The target is a bacterial nicotinamidase, an enzyme that converts nicotinamide to nicotinic acid. The site is a patch of its surface made mostly of loops, and the binder is a 67-residue miniprotein.

Target sequence: MEKSKLLLIIDPQIDFISGSLPVPHAAEAMSGLAEYVEKHGKNYAAIVATTDWPPYHHCSFAAEGGPWPLHCVQNSVGATIPDRLLAACNKAGAPFTVLRKGNSAHREEYSIMQNAPSATTLDGIIRSSGITDIHLCGLAGNICVLNTLKDMVATYGRNLFTLLPAYSPSLDDGSELRHYIEANGIRTL

Starting binder: QPISEEELVRKAERFQSRPARELAREFGLSPRTIERYKRLFRHPRRLSGPARAAAIWFFRRFGAALD

At the outset, the binder's helix 3 lies along the target loop bearing Ala62, Gly65 and Pro67. Its helix 4 meets nonpolar target residues, including Leu21, Trp68, Pro69 and Ile143, beside the acidic Asp172 and Glu176. Every structure and binding outcome here is computed, and none is measured.

## Design 1

Does p.Arg52Phe + p.Ala54His + p.Arg60Lys enhance binding? No, predicted binding falls sharply, and the binder has no reliable placement. Phenylalanine cannot keep Arg52's salt bridges to the target's Asp172 and Glu176, and histidine may crowd the target's Pro67 and Trp68. The starting binder remains the working design.

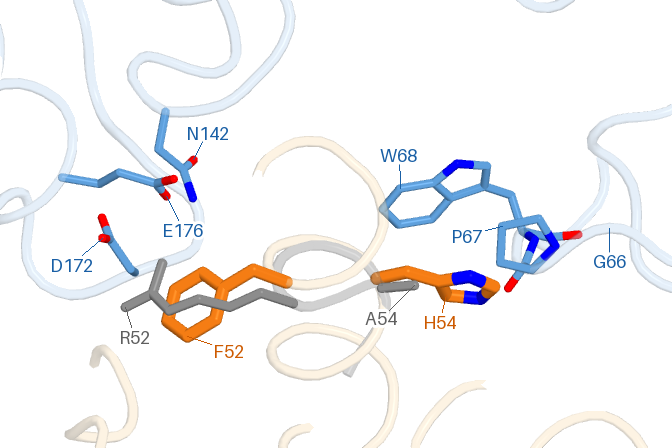
Here p.Ala54His + p.Arg52Phe is laid onto the earlier pose near Pro67, Trp68, Asp172 and Glu176, with old side chains gray, new ones orange and target residues blue. Here and below, any dashes link polar atoms that lie close in one sampled model; only those that persist from model to model count as bonds in the text.

## Design 2

Is p.Gly49Arg + p.Ala53Ser an improvement over the working design? Yes, a predicted improvement, and both edits carry forward. Ala53 touched the target's Trp68 and Ile143; serine stays small, touches Ile143 and Leu171, and hydrogen-bonds to Asn142. That bond may outweigh the binder's lost Arg52 bridge to Glu176. Arg49, replacing a glycine with no steady contact, sits near the target's like-charged Lys150, so its contacts suggest no benefit.

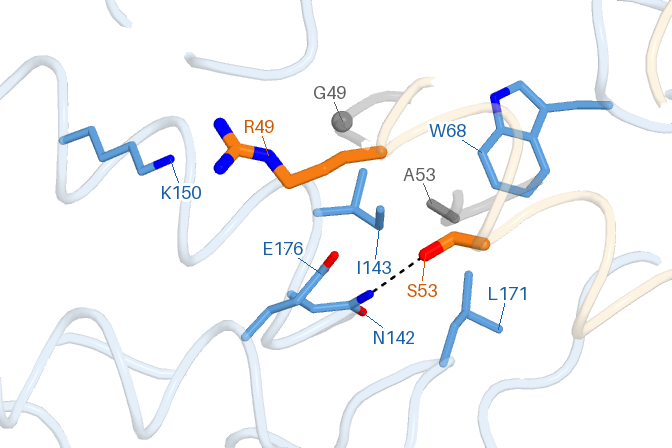
The edits p.Ala53Ser + p.Gly49Arg appear with target Asn142, Ile143, Lys150 and Leu171.

## Design 3

Could you check whether p.Arg36His + p.Ile56Thr gives the target a stronger partner? No, a weaker one is predicted. In helix 3, His36 trades arginine's hydrogen bonds to the target's Ala62 and Ala63 backbone for one to Gly66. In helix 4, Ile56 rested against the target's Asp172, whereas the smaller threonine only grazes Leu171, which may explain the decline.

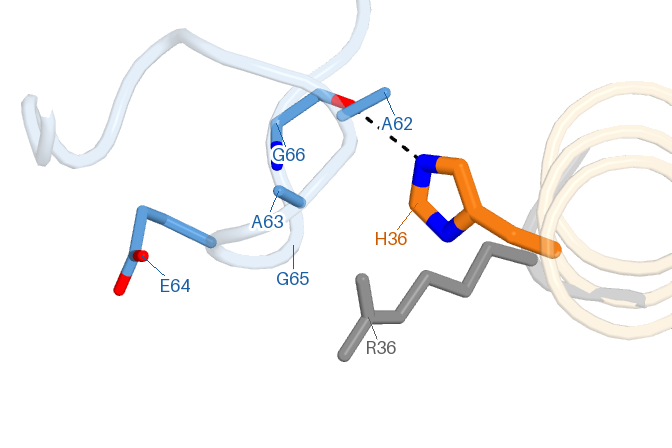
The edit p.Arg36His is shown beside target Ala62 through Gly66.

## Design 4

Does p.Arg49Lys + p.Ile56Glu enhance binding? No, modelled binding drops steeply, with no dependable pose. Lysine keeps a positive charge near the target's Lys150, while glutamate puts a negative one beside its Asp172, where repulsion is plausible.

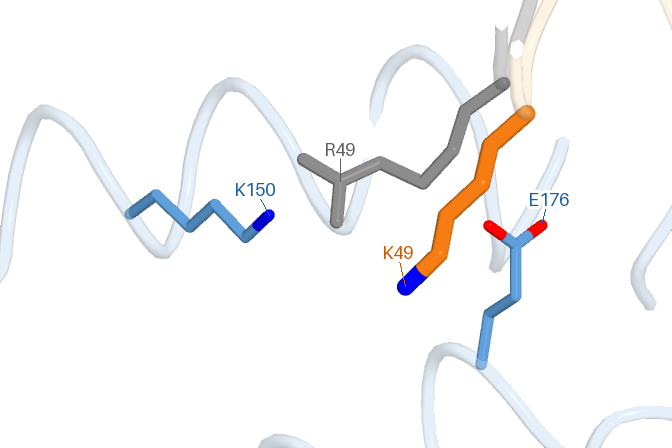
The edit p.Arg49Lys appears with target Lys150 and Glu176.

## Design 5

Is p.Pro2Asn + p.Pro50Ser + p.Ala54Gln an improvement? No, it is a large predicted step backward, and the placement is uncertain. Polar side chains replace nonpolar ones that met the target's Asp173, Tyr110 and the Pro67–Trp68 pair, respectively. Glutamine may also be too long for alanine's space.

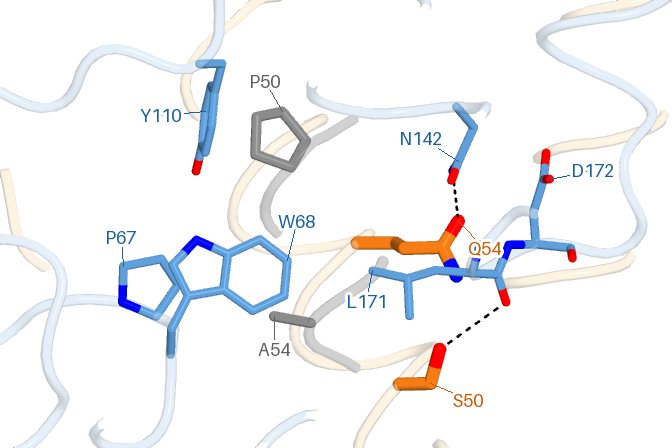
The edits p.Ala54Gln + p.Pro50Ser are drawn near target Pro67, Trp68 and Tyr110.

## Design 6

Does p.Pro2Leu + p.Arg36Leu + p.Trp57Tyr give the target a stronger partner? No, a far weaker one is expected, without a settled pose. Leu36 cannot form arginine's side-chain hydrogen bonds, and tyrosine offers less nonpolar surface than Trp57 laid against the target's Leu21 and Pro69. The effects cannot be separated.

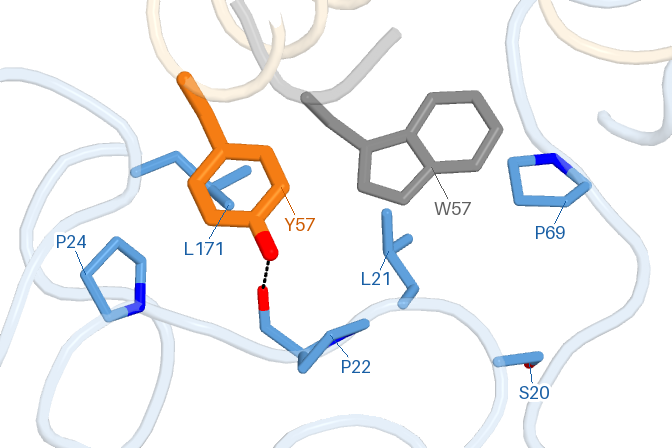
The edit p.Trp57Tyr is shown with target Leu21, Pro22 and Pro69.

## Design 7

Does p.Arg49Glu + p.Ala54Met + p.Arg60Val enhance binding? No, it greatly reduces predicted binding, and no clear pose emerges. Glutamate should suit the target's Lys150, but methionine adds bulk at Pro67 and Trp68. Valine also cannot reproduce Arg60's reach to the target's Pro24 and its hydrogen bond to the Leu171 backbone.

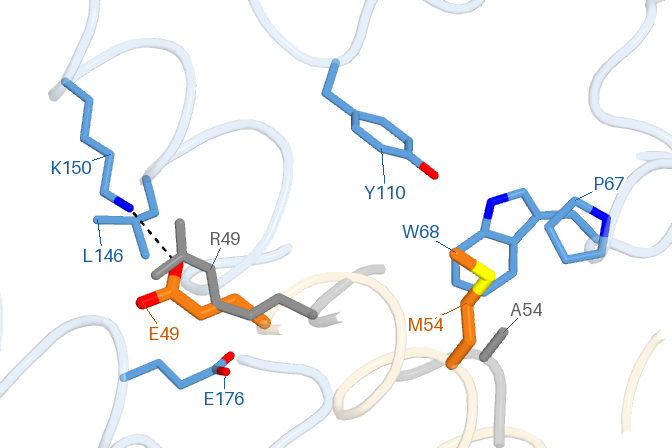
The edits p.Arg49Glu + p.Ala54Met appear near target Lys150, Pro67 and Trp68.

## Design 8

Is p.Leu40Tyr + p.Pro50Val + p.Ala54Glu an improvement? No, it is a major computed setback, with no trustworthy placement. Valine keeps a nonpolar group facing the target's Tyr110. However, binder positions 40 and 54 both adjoin the target's Pro67, and enlarging them, one with a charge, may overfill that space.

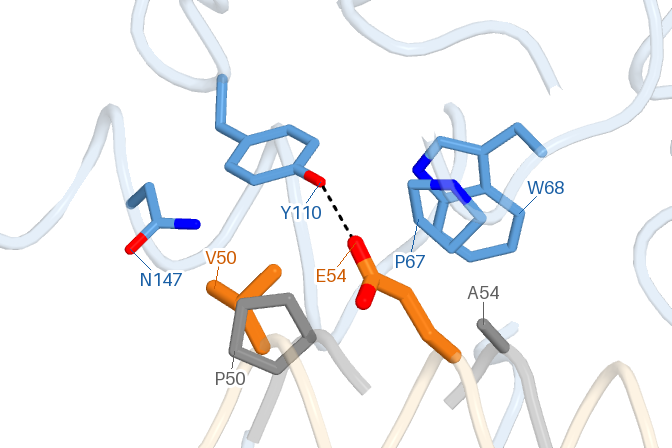
The edits p.Ala54Glu + p.Pro50Val are shown with target Pro67, Trp68 and Tyr110.

## Design 9

Could you check whether p.Ser53Ala + p.Trp57Tyr makes a stronger partner? No, a much weaker one is predicted, lacking a firm pose. Alanine removes the hydroxyl that bonded to the target's Asn142. Since the starting binder docks with Ala53, suspicion falls more on the smaller ring facing the target's Leu21 and Pro69.

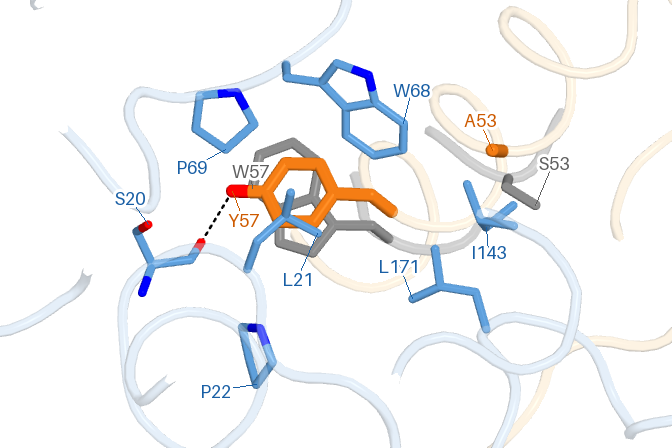
The edits p.Trp57Tyr + p.Ser53Ala appear with target Leu21, Pro69 and Ile143.

## Design 10

Does p.Tyr37Leu + p.Arg49Glu + p.Ile56Asn enhance binding? No, predicted binding is far lower, and the pose is unresolved. Leucine lacks the hydroxyl available to Tyr37 for its bond to the target's Pro67 backbone, and asparagine gives up isoleucine's nonpolar bulk at Asp172. Again, an acid facing the target's Lys150 brings no rescue.

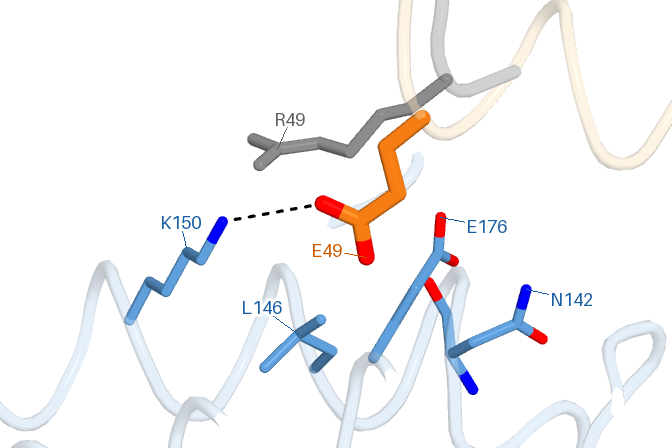
The edit p.Arg49Glu is drawn with target Asn142, Lys150 and Glu176.

## Design 11

Is p.Leu40Trp + p.Trp57Ile + p.Arg60Phe an improvement? No, it is a long step backward in the prediction, with no credible docking. All the replacements are hydrophobic, so shape may matter more than greasiness: bulk grows at the target's Pro67 and shrinks at Leu21 and Pro69. Phenylalanine also forfeits the hydrogen bond to the target's Leu171.

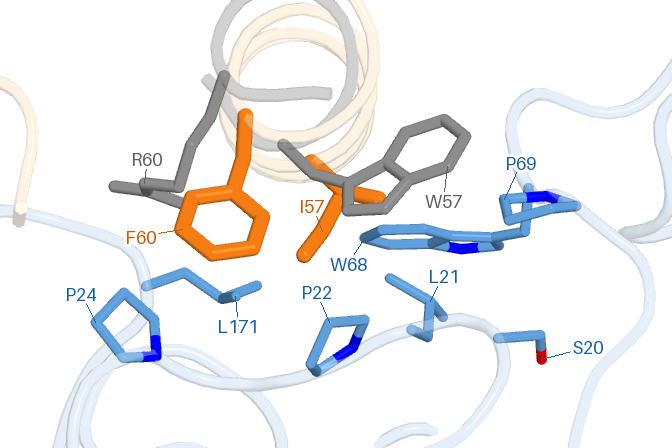
The edits p.Trp57Ile + p.Arg60Phe appear with target Leu21, Pro24, Pro69 and Leu171.

## Design 12

Does p.Pro2Ile + p.Arg36Phe + p.Ala54Val give the target a stronger partner? No, a weaker one is modelled. Ile2 still meets the target's Asp173, and Val54 still meets Pro67 and Trp68. Phe36 lies along the target's Gly65 to Pro67 without arginine's hydrogen bonds. The binder's Tyr37 loses Ala62 and its Pro50 loses Tyr110, suggesting a shifted fit.

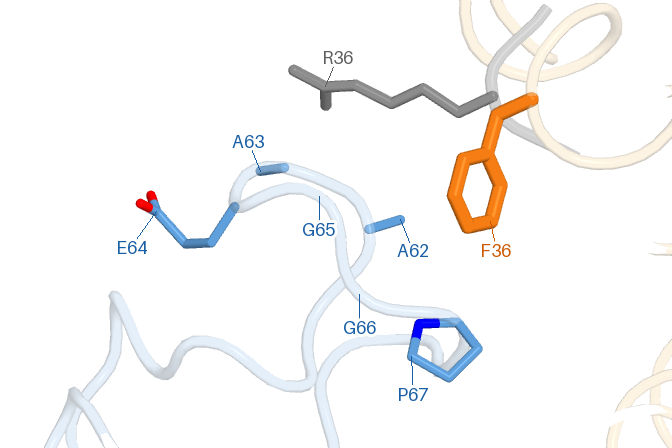
The edit p.Arg36Phe is shown beside target Ala62 through Pro67.

## Design 13

Does p.Leu40Tyr + p.Ala54Pro enhance binding? No, it reduces predicted binding. Both positions keep their contact with the target's Pro67, and Pro54 keeps Trp68, but the binder's Pro50 leaves Tyr110. Proline is compact, yet it may distort helix 4.

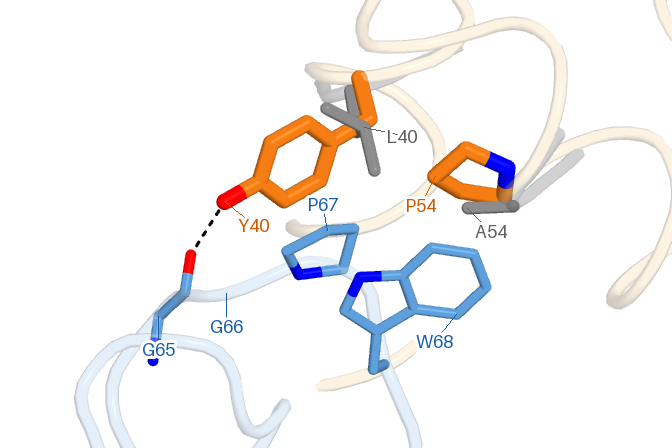
The edits p.Ala54Pro + p.Leu40Tyr appear with target Pro67 and Trp68.

## Design 14

Is p.Ile56Pro + p.Trp57Phe + p.Arg60Ala an improvement? No, it is a severe predicted setback, and the binder cannot be placed reliably. Proline may kink helix 4 beside the target's Asp172, while the smaller side chains offer less to Leu21, Pro69 and Pro24.

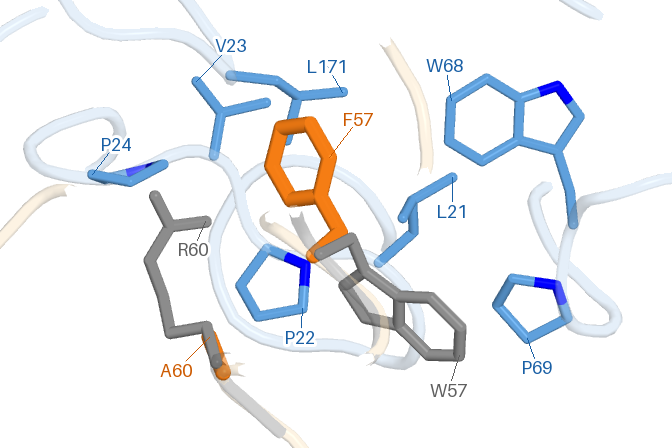
The edits p.Trp57Phe + p.Arg60Ala are laid onto the earlier pose near target Leu21, Pro24 and Pro69.

## Design 15

Could you check whether p.Pro2Ser + p.Ile56Val makes a stronger partner? No, a far weaker one is computed. Serine keeps proline's contact with the target's Asp173, while valine loses Asp172 and merely brushes Leu171. This echoes Thr56, though such modest contact changes do not explain so large a drop.

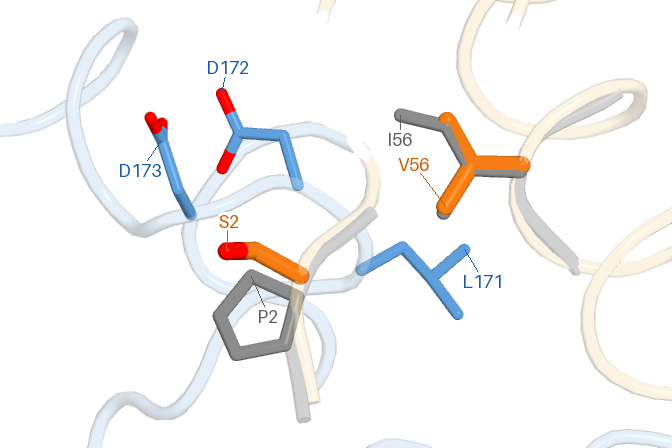
The edits p.Pro2Ser + p.Ile56Val appear with target Leu171, Asp172 and Asp173.

## Design 16

Does p.Arg36Leu + p.Tyr37Asp + p.Leu40Ser enhance binding? No, expected binding falls heavily, leaving no convincing pose. All the edits alter helix 3 where it holds the target's Ala62 to Pro67 loop. Short, polar aspartate and serine probably cover Pro67 poorly compared with tyrosine and leucine.

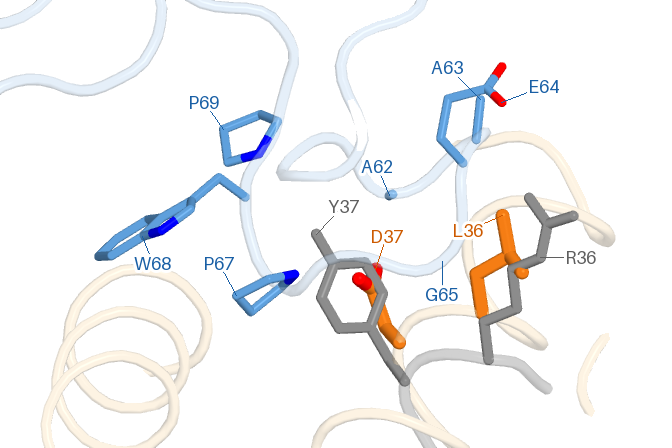
The edits p.Arg36Leu + p.Tyr37Asp are drawn with target Ala62, Ala63 and Pro67.

## Design 17

Is p.Arg36Thr + p.Ala54Met an improvement? No, it is a big predicted step backward, with the placement in doubt. Threonine is probably too short for arginine's bonds to the target's Ala62 and Ala63. Methionine, like the other long side chains tried at binder position 54, may not fit against Pro67 and Trp68.

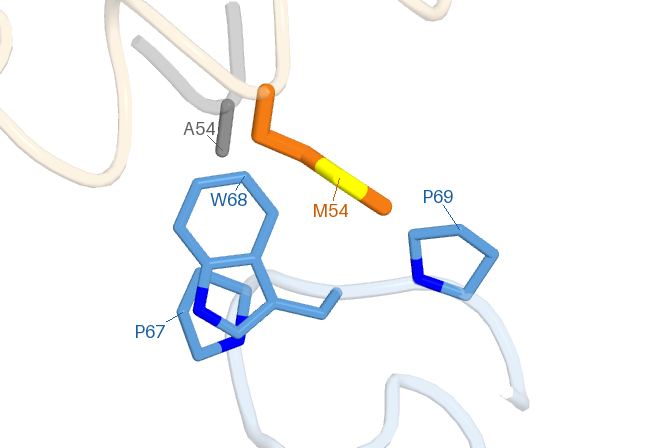
The edit p.Ala54Met is shown with target Pro67, Trp68 and Pro69.

## Design 18

Does p.Leu29Ile + p.Arg36Leu + p.Pro50Val give the target a stronger partner? Yes, a far stronger one is predicted, and all three edits carry forward. Binder loop position 29 has no steady target contact before or after. Leu36 exchanges arginine's backbone hydrogen bonds for a snug fit against the target's Ala62 and Gly65. Val50 keeps proline's contact with the target's Tyr110 and adds Trp68, a nonpolar match for both rings.

The binder's Ala54 loses Pro67, but its Arg49 now rests on the target's Leu146 and hydrogen-bonds to Asn147 and the Asn142 backbone, suggesting helix 4 has resettled. No edit earns sole credit. Leu36 and Val50 each appeared in much poorer designs, so their companions there may have been responsible.

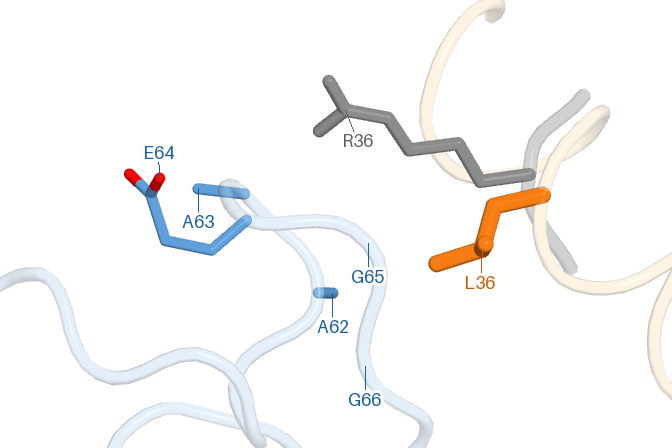
The edit p.Arg36Leu appears beside target Ala62 through Gly66.

## What the target wants

Design 18 is the best overall, with a confidently modelled interface and far better predicted binding than the start. It carries p.Leu29Ile + p.Arg36Leu + p.Gly49Arg + p.Pro50Val + p.Ala53Ser.

Final binder: QPISEEELVRKAERFQSRPARELAREFGISPRTIELYKRLFRHPRRLSRVARSAAIWFFRRFGAALD

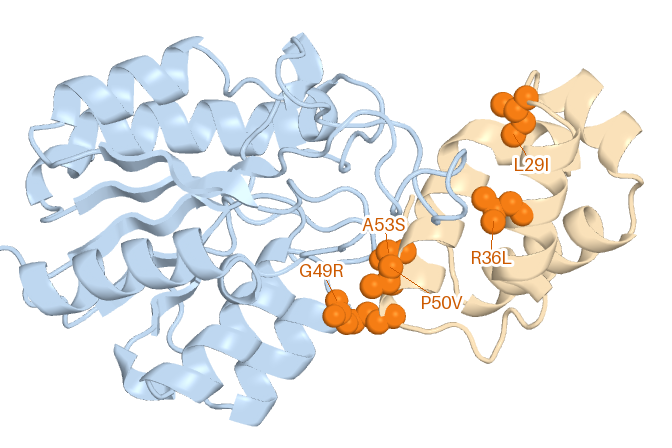
The final complex shows the target in pale blue, the binder in pale orange and the side chains that differ from the start as orange spheres.

In helix 3, the predictions favor Leu36, Tyr37 and Leu40 covering the target's Ala62 to Pro67 loop, with tyrosine also bonding to its backbone. In helix 4, they favor nonpolar Val50 at the target's Trp68 and Tyr110, small Ala54 at Trp68, Ile56 at Asp172, and the broad ring of Trp57 at Leu21 and Pro69.

The favored polar contacts come from the binder's Ser53, bonding to Asn142, and its long arginines. Arg49 reaches the target's Asn142 and Asn147 despite nearby Lys150, Arg52 pairs with Glu176, and Arg60 bonds to the Leu171 backbone.

The predictions disfavor anything larger than alanine at binder position 54, smaller or polar residues at 56, and replacing Trp57 or those arginines. Because every edit was tried in combination, these preferences are inferences.